# Mutating an antibody Fv against a VapC family toxin

The target is a type II toxin-antitoxin system VapC family toxin from Saprospirales.

Target sequence: MLIDSNIIIIASKLTNIGVLNYLKKREKALCASIVSKIEVLGYHQLKQVEKEFLNNFFNAIPILQLDAVVAEKAIELRQRKPLSLADSILAATALVNNLPLFTDNIKDYAGIKGLKLISVDDALSSS

Starting Fv, numbered sequentially along each chain: VH: QVHLVQSGAEVKKPGASVKVSCKASGYTFTNNKMHWVRQAPGQRLEWMGWINPNSGDTRYSQKFQDRVTITRDTSASTAYMELSSLRSEDTAVYYCALQEGSPFLYSMSIWGQGTMVTVSS VL: DIVMTQSPDSLAVSLGERATINCKSSQNILESFPPRFSLAWYQQKPGQPPKLLFYWGVLRASGVPDRFSGSGSGTDFTLTISSLQAEDVAVYYCHQSFSTSQTFGGGTKVEIK

Predicted structure:
């Protein structure tokens, strides 16, 4: 299961215990894109305690790289739909690796053929 | 399989030092903090400290900080706990315990079998 | 050091009945990020190393039966066994990792009545 940047932030809050439990049950199947690592850890206003936790999080799961195959797929997706660079890479990473994408922003990825989406509502209703 | 194997039982005289080893296998040794915890007969668990095997950084219990030294040998995947100036009250089982790597920051999830250290005259 | 006070020191419970173990910290142990309690529960049977039951105060460790539950906030934490089984006879410890000098509670011995 490929998780987006917002899911990582959501999971870091105690008040979102349902999302946290959903991810914990699937801990061994979690992965993230390198673009999500850059977005999260590259934020210039991160506090030291946030950096420490988020570094541990990304070091403990597989980080899927932006290779030529993913890049070509991201190019195709951007040609068909107005997607941000980050969203196109994330969607392409999920498609190339045959992974569902867990996101709180289903609308940004709607209509992408073959892309399986998991919403926060889906995660909470299945747990 | 993650596994922790400790060195054998030791008998020491007061004033001596003891060095207990903890050999790790089944994971990348440098990725996880290694803790040391002791338990005297019939007493509570006492946390002694941890080491980050990657950096060599340590943290010690306030009670033990003047007498305990925690080290590692990354090439041997082994952590060590040395306790100096031994007293009879240091008679205890000494455990190593792994804080297993997880995005959810597990506590001490994997424990060694324990090493009995007896301090007697 | 943060003092962890467990009550009761020992507890005798009939098979299938509820066992309740309390742990109180001398200060609030809420971490700032992520917001979580740096509290764990351990089970120890005679002659064995401790076994992790719960961490972050409320998160179940792998392989821990559903009859165990962890709860609490601030300084007051509870471990509950909803229906005591014979294999649950053990000493239970709470533990804080909030401070750089970590500490355990005194333990609660659970026995069959």
């Amino acid at each position: 299961m490929l998780i987006d940047s917002n899911i990582i932030i959501i999971a870091s809050k105690l008040t979102n215990i349902g999302v946290l439990n959903y991810l914990k049950k699937r801990e061994k199947a979690l992965c993230a894109s390198i673009v999500s690592k850059i977005e999260v850890l590259g934020y210039h206003q991160l506090k030291q305690v946030e950096k420490e936790f988020l570094n541990n999080f990304f070091n403990a799961i597989p980080i899927l790289q932006l290779d030529a195959v993913v890049a070509e797929k991201a190019i195709e997706l951007r040609q068909r739909k107005p997607l941000s660079l980050a969203d196109s890479i994330l969607a392409a990473t999920a498609l190339v690796n045959n992974l569902p994408l867990f996101t709180d922003n289903i609308k940004d990825y709607a209509g992408i053929k073959g892309l399986k989406l998991i919403s926060v509502d889906d995660a909470l209703s299945s747990s | 399989q993650v596994h922790l194997v400790q060195s054998g039982a030791e008998v020491k005289k007061p004033g001596a030092s003891v060095k207990v080893s903890c050999k790790a296998s089944g994971y990348t040794f440098t990725n996880n903090k290694m803790h040391w915890v002791r338990q005297a007969p019939g007493q509570r668990l006492e946390w002694m400290g941890w080491i980050n095997p990657n950096s060599g950084d340590t943290r010690y219990s306030q009670k033990f900080q003047d007498r305990v030294t925690i080290t590692r040998d990354t090439s041997a995947s082994t952590a060590y706990m040395e306790l100096s100036s031994l007293r009879s009250e240091d008679t205890a089982v000494y455990y190593c315990a792994l804080q297993e790597g997880s995005p959810f920051l597990y506590s001490m999830s994997i424990w060694g079998q324990g090493t009995m250290v007896t301090v007697s005259s | 050091d943060i003092v962890m006070t467990q009550s009761p020191d020992s507890l005798a419970v009939s098979l299938g009945e509820r066992a309740t173990i309390n742990c109180k910290s001398s200060q609030n142990i809420l971490e700032s990020f992520p917001p979580r309690f740096s509290l764990a529960w351990y089970q120890q049977k005679p002659g064995q190393p401790p076994k992790l039951l719960f961490y972050w105060g409320v998160l179940r460790a792998s392989g821990v039966p559903d009859r165990f539950s962890g709860s609490g906030s601030g300084t007051d934490f509870t471990l509950t066994i909803s229906s005591l089984q014979a294999e649950d006879v053990a000493v239970y410890y709470c533990h804080q990792s909030f401070s750089t000098s970590q500490t355990f509670g005194g333990g609660t011995k659970v026995e069959i009545k």

All structures and binding effects here are inferred by computation, and none has been observed experimentally.

## CDR-L2 and the aromatic contacts

Round 1 tries light W56Y in CDR-L2, and predicted binding is weaker. The tryptophan lies against target L20 and F53, while the tyrosine variant cannot be placed reliably. A smaller, more polar ring may cover this hydrophobic patch less well. The starting design remains the baseline.

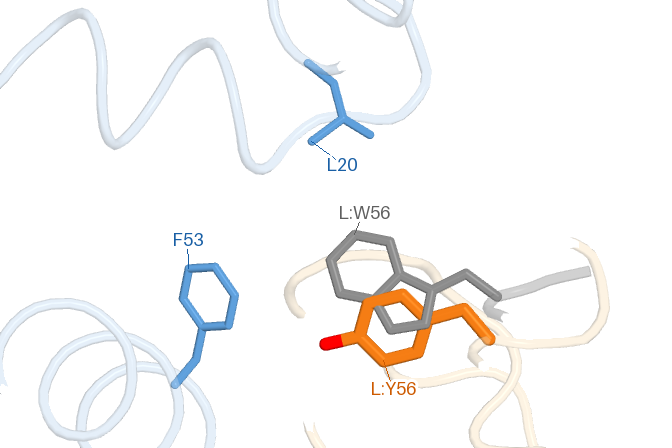
Light W56Y near target L20 and F53, with the old side chain gray, the new one orange and target residues blue. These views use one predicted model apiece and draw its polar contacts as dashes; a bond that most other predictions lack is treated as absent in the text.

Round 2 combines heavy F104I, light F33W and light Y55T, for a predicted loss. In the baseline, heavy F104 nestles among target L20, L23, K24, E27 and L30, light F33 meets V49, E50 and F53, and light framework Y55 rests against K24. The variant has no dependable binding geometry, and the loss cannot be assigned to any single aromatic.

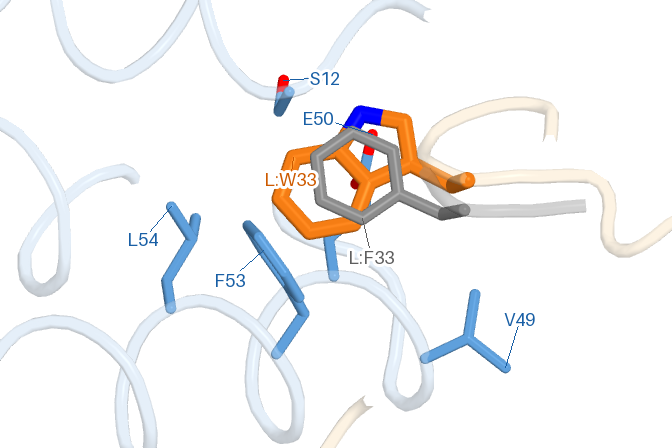
Light F33W, overlaid on the earlier design's pose, with target S12, V49, E50, F53 and L54.

## The middle of CDR-H3

Heavy L105M, in round 3, leaves predicted binding about the same. Methionine contacts target F53 and N56 just as leucine does, and heavy P103 additionally reaches target A60. Either flexible hydrophobic side chain seems to serve, and the baseline keeps leucine.

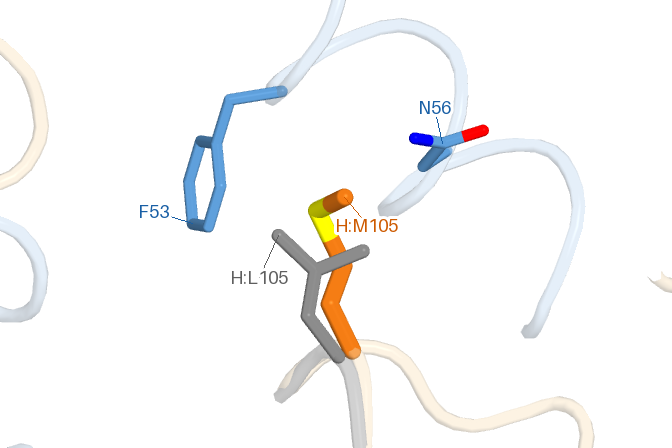
Heavy L105M beside target F53 and N56.

Round 4, heavy P103V, is predicted to impair binding. Proline sits against target E27, F57 and I61, but with valine the model finds no convincing complex. Since both are small and nonpolar, the ring's shape or its restraint on the backbone probably matters. Proline stays.

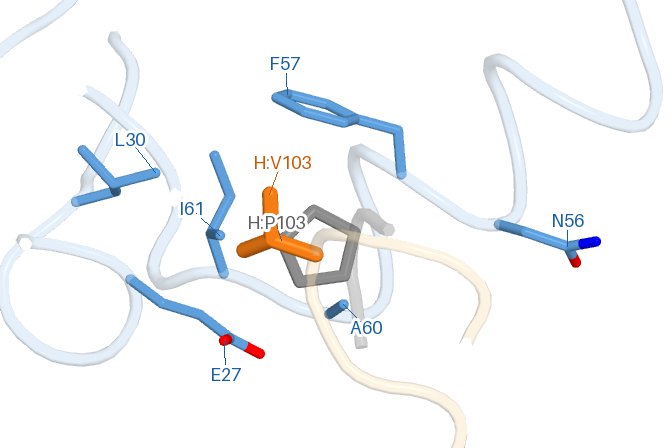
Heavy P103V with target E27, L30, N56, F57, A60 and I61.

## CDR-L1 and its CDR-H3 partners

With light P35E in round 5, predicted binding is much stronger. This CDR-L1 proline only grazes target S12, K13 and L14, where a helix gives way to a loop. Glutamate lies against K13 and L14, hydrogen bonds to the L14 backbone and makes a backbone-to-backbone hydrogen bond with S12. Heavy P103 also picks up target A60.

Proline has no amide hydrogen to donate, so replacing it plausibly lets the binder's main chain pair with the target's. This variant becomes the baseline.

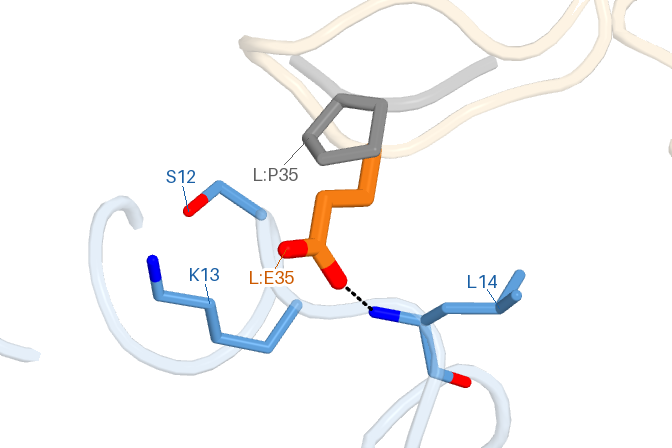
Light P35E alongside target S12, K13 and L14.

Round 6 brings together heavy P103A, heavy L105F and light Y55S, and is predicted to bind more weakly. Alanine keeps target F57 but gives up proline's contacts with E27, A60 and I61, while serine loses tyrosine's contact with K24. Heavy 105 has no persistent contact in either this baseline or the variant. Reduced packing is a likely cause, though the effects cannot be separated. None is kept.

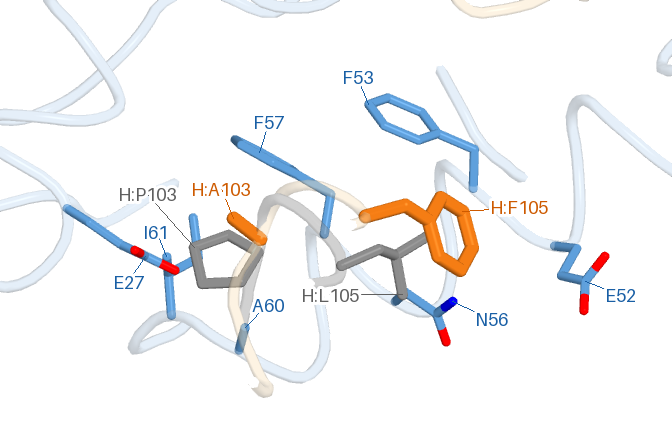
Heavy P103A and L105F with target E27, E52, F53, N56, F57, A60 and I61.

Light E35D gives a predicted loss in round 7. Aspartate makes the same contacts with target S12, K13 and L14, but elsewhere heavy F104 loses target F57 and light W56 loses F53. The shorter side chain may shift the whole Fv to preserve its local bonds. Charge alone appears insufficient, and glutamate stays.

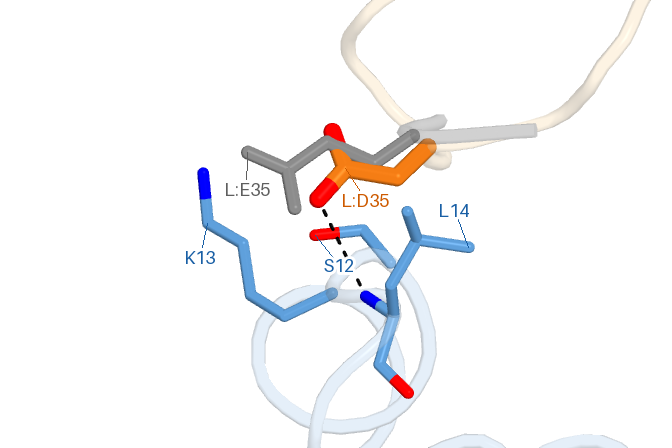
Light E35D with target S12, K13 and L14.

## The flanks of CDR-H3

Round 8 tests heavy Y106Q, with no appreciable change in predicted binding. The tyrosine hydrogen bonds to target E27 in the starting design but has no stable partner in the current baseline, and glutamine merely brushes E27. There seems to be little to lose here, and tyrosine is retained.

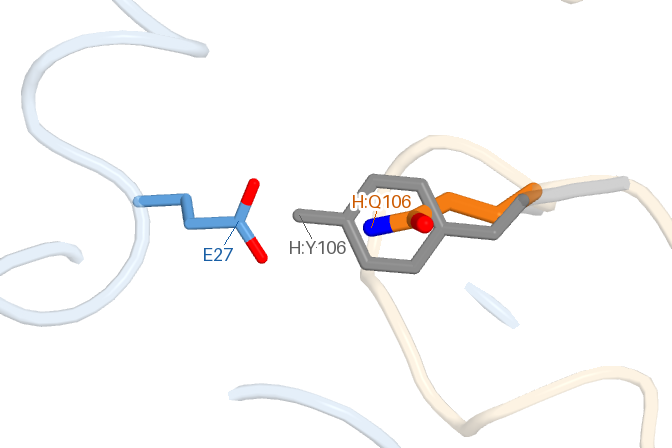
Heavy Y106Q near target E27.

Predicted binding also holds level for heavy G101F in round 9. Glycine makes no lasting contact, whereas phenylalanine reaches target N59 and A60 on a helix. The ring fits, but added contact does not automatically bring a benefit, and the baseline is unchanged.

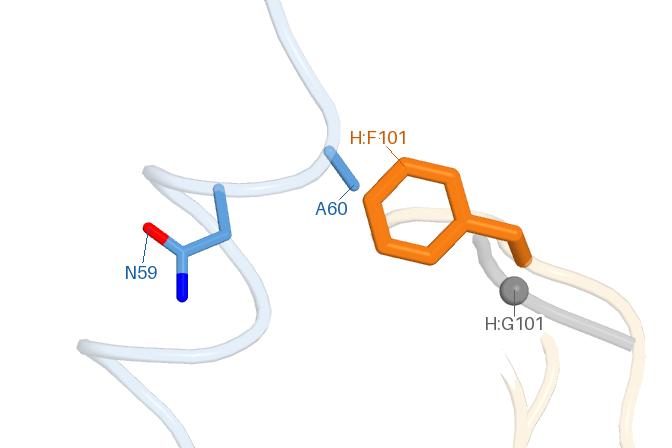
Heavy G101F next to target N59 and A60.

## Around the light-chain loops

Round 10 introduces light E31R in CDR-L1 and yields a predicted gain. Glutamate has no regular partner, and arginine only skims target V49. The larger changes are elsewhere: light R36 now hydrogen bonds to the target L14 backbone and contacts I17, while light W56 leaves L20. The charge reversal may reposition the loop, or suit the nearby acidic target residues E50 and E52. R31 joins the baseline.

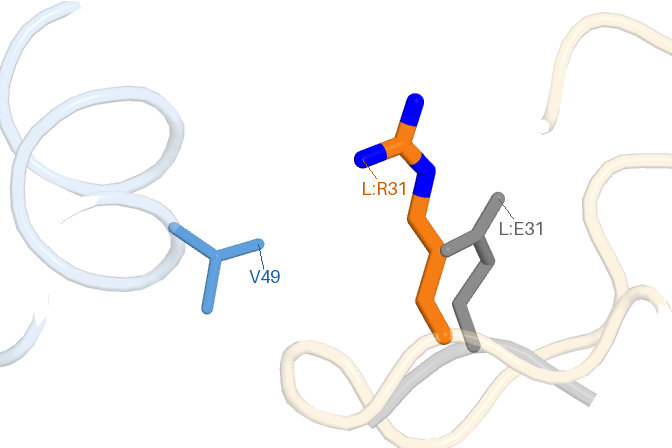
Light E31R near target V49.

For light S101N in round 11, predicted binding is essentially unchanged. Neither polar side chain engages the target from this CDR-L3 position, which fits the neutral result. Serine stays.

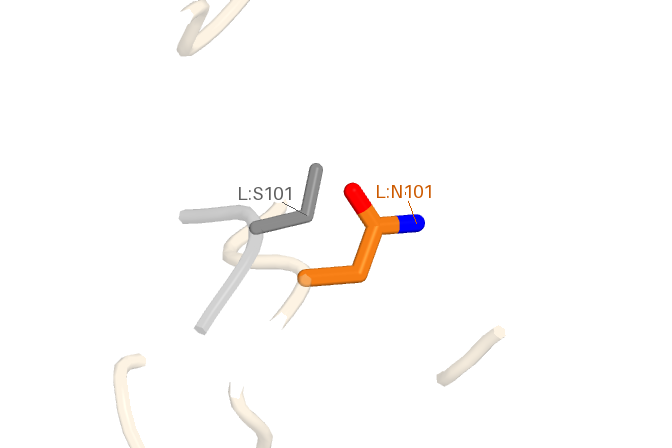
Light S101N, with no target residue close enough to draw.

Light I29L, in round 12, makes little predicted difference. This CDR-L1 position has no sustained target contact with either isomer, and the swap preserves size and hydrophobicity. It is not carried forward.

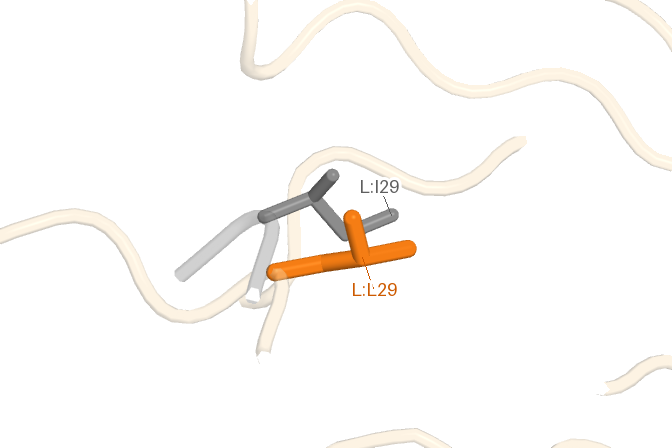
Light I29L, with no target residue near enough to show.

Round 13 makes light S32N in the same loop, and the predicted loss is large. Serine's faint contact with target V49 disappears, as does a salt bridge that light E35 makes with target K13 in this baseline. Light W56 regains L20. These changes do not fully explain so steep a drop, but serine may support a loop shape that asparagine disturbs. The baseline keeps S32.

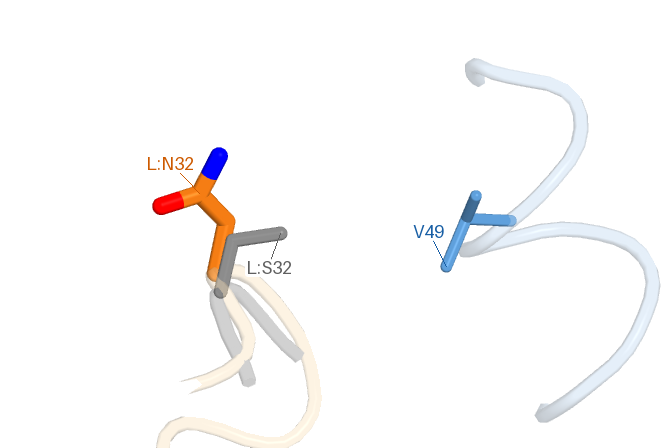
Light S32N beside target V49.

## Across both chains

Round 14 combines heavy P103I, light P34Y and light L59S, and predicted binding is far weaker. In the baseline, heavy P103 contacts target E27, F57, A60 and I61, light P34 meets S12 and F53, and light L59 touches L20. No trustworthy placement emerges for the variant. Losing the prolines could reshape both loops, and serine removes a hydrophobic side chain, but their shares are unknown. All are discarded.

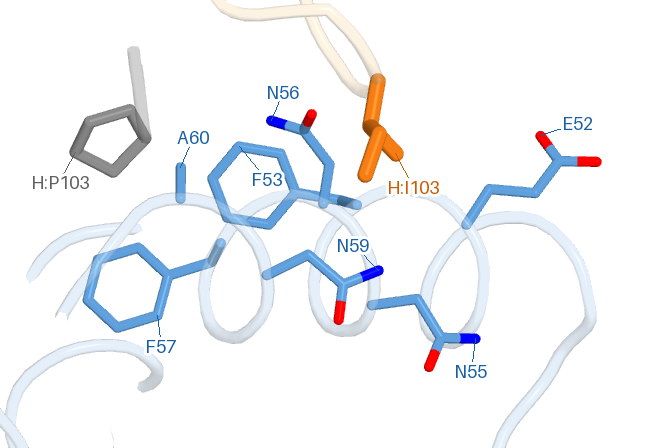
Heavy P103I, overlaid on the earlier design's pose, with target E52, F53, N55, N56, F57, N59 and A60.

In round 15, heavy Q99V, heavy G101F and light R36L together are predicted to improve binding. Heavy 99 has no consistent target contact before or after, and heavy F101 again reaches target N59 and A60. Light R36 hydrogen bonds to the backbones of target A11, K13 and L14 and lies along L14, I17 and L20; leucine retains only L20.

Meanwhile, light F37 gains target L14, and light E35 adds a backbone-to-backbone bond with L14 while losing its K13 salt bridge. CDR-L1 may be settling into a better fit. G101F alone is neutral on an earlier baseline, and no single mutation can be credited here. All three are kept.

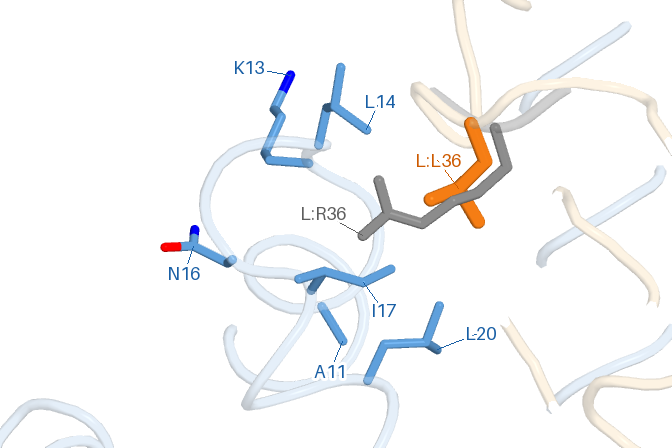
Light R36L with target A11, K13, L14, N16, I17 and L20.

## What this target wants from a binder

The best design carries heavy Q99V and G101F plus light E31R, P35E and R36L. It is predicted to bind far more tightly than the start, with a confidently modelled interface.

Final sequence: VH: QVHLVQSGAEVKKPGASVKVSCKASGYTFTNNKMHWVRQAPGQRLEWMGWINPNSGDTRYSQKFQDRVTITRDTSASTAYMELSSLRSEDTAVYYCALVEFSPFLYSMSIWGQGTMVTVSS VL: DIVMTQSPDSLAVSLGERATINCKSSQNILRSFPELFSLAWYQQKPGQPPKLLFYWGVLRASGVPDRFSGSGSGTDFTLTISSLQAEDVAVYYCHQSFSTSQTFGGGTKVEIK

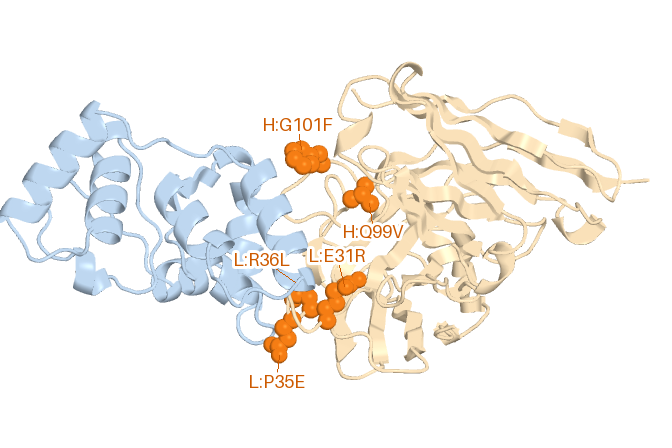
The whole final complex, target pale blue and binder pale orange, with side chains that differ from the start as orange spheres.

The predictions favor a CDR-L1 that pairs with the target backbone at S12 and L14. Light 35 does best with glutamate, ahead of aspartate or proline, although its salt bridge appears dispensable. Arginine is preferred to glutamate at light 31, and serine to asparagine at light 32.

On the target's helices, they favor hydrophobic coverage. Heavy P103 fits against F57 and I61, and heavy F104 against L20, L23 and F57, with heavy S102 hydrogen bonding to E27. Light F33 and P34 cover target F53, while light L36 and L59 meet L20. Of these, only P103 is tested alone. Heavy Y106 ends up against target F53 and N56, so its earlier tolerance may no longer hold.

The predictions argue against replacing heavy P103, swapping light W56 for tyrosine (at least in the starting pose), or changing several established packing residues at once. Even a residue that hardly touches this target deserves care when it may shape CDR-L1.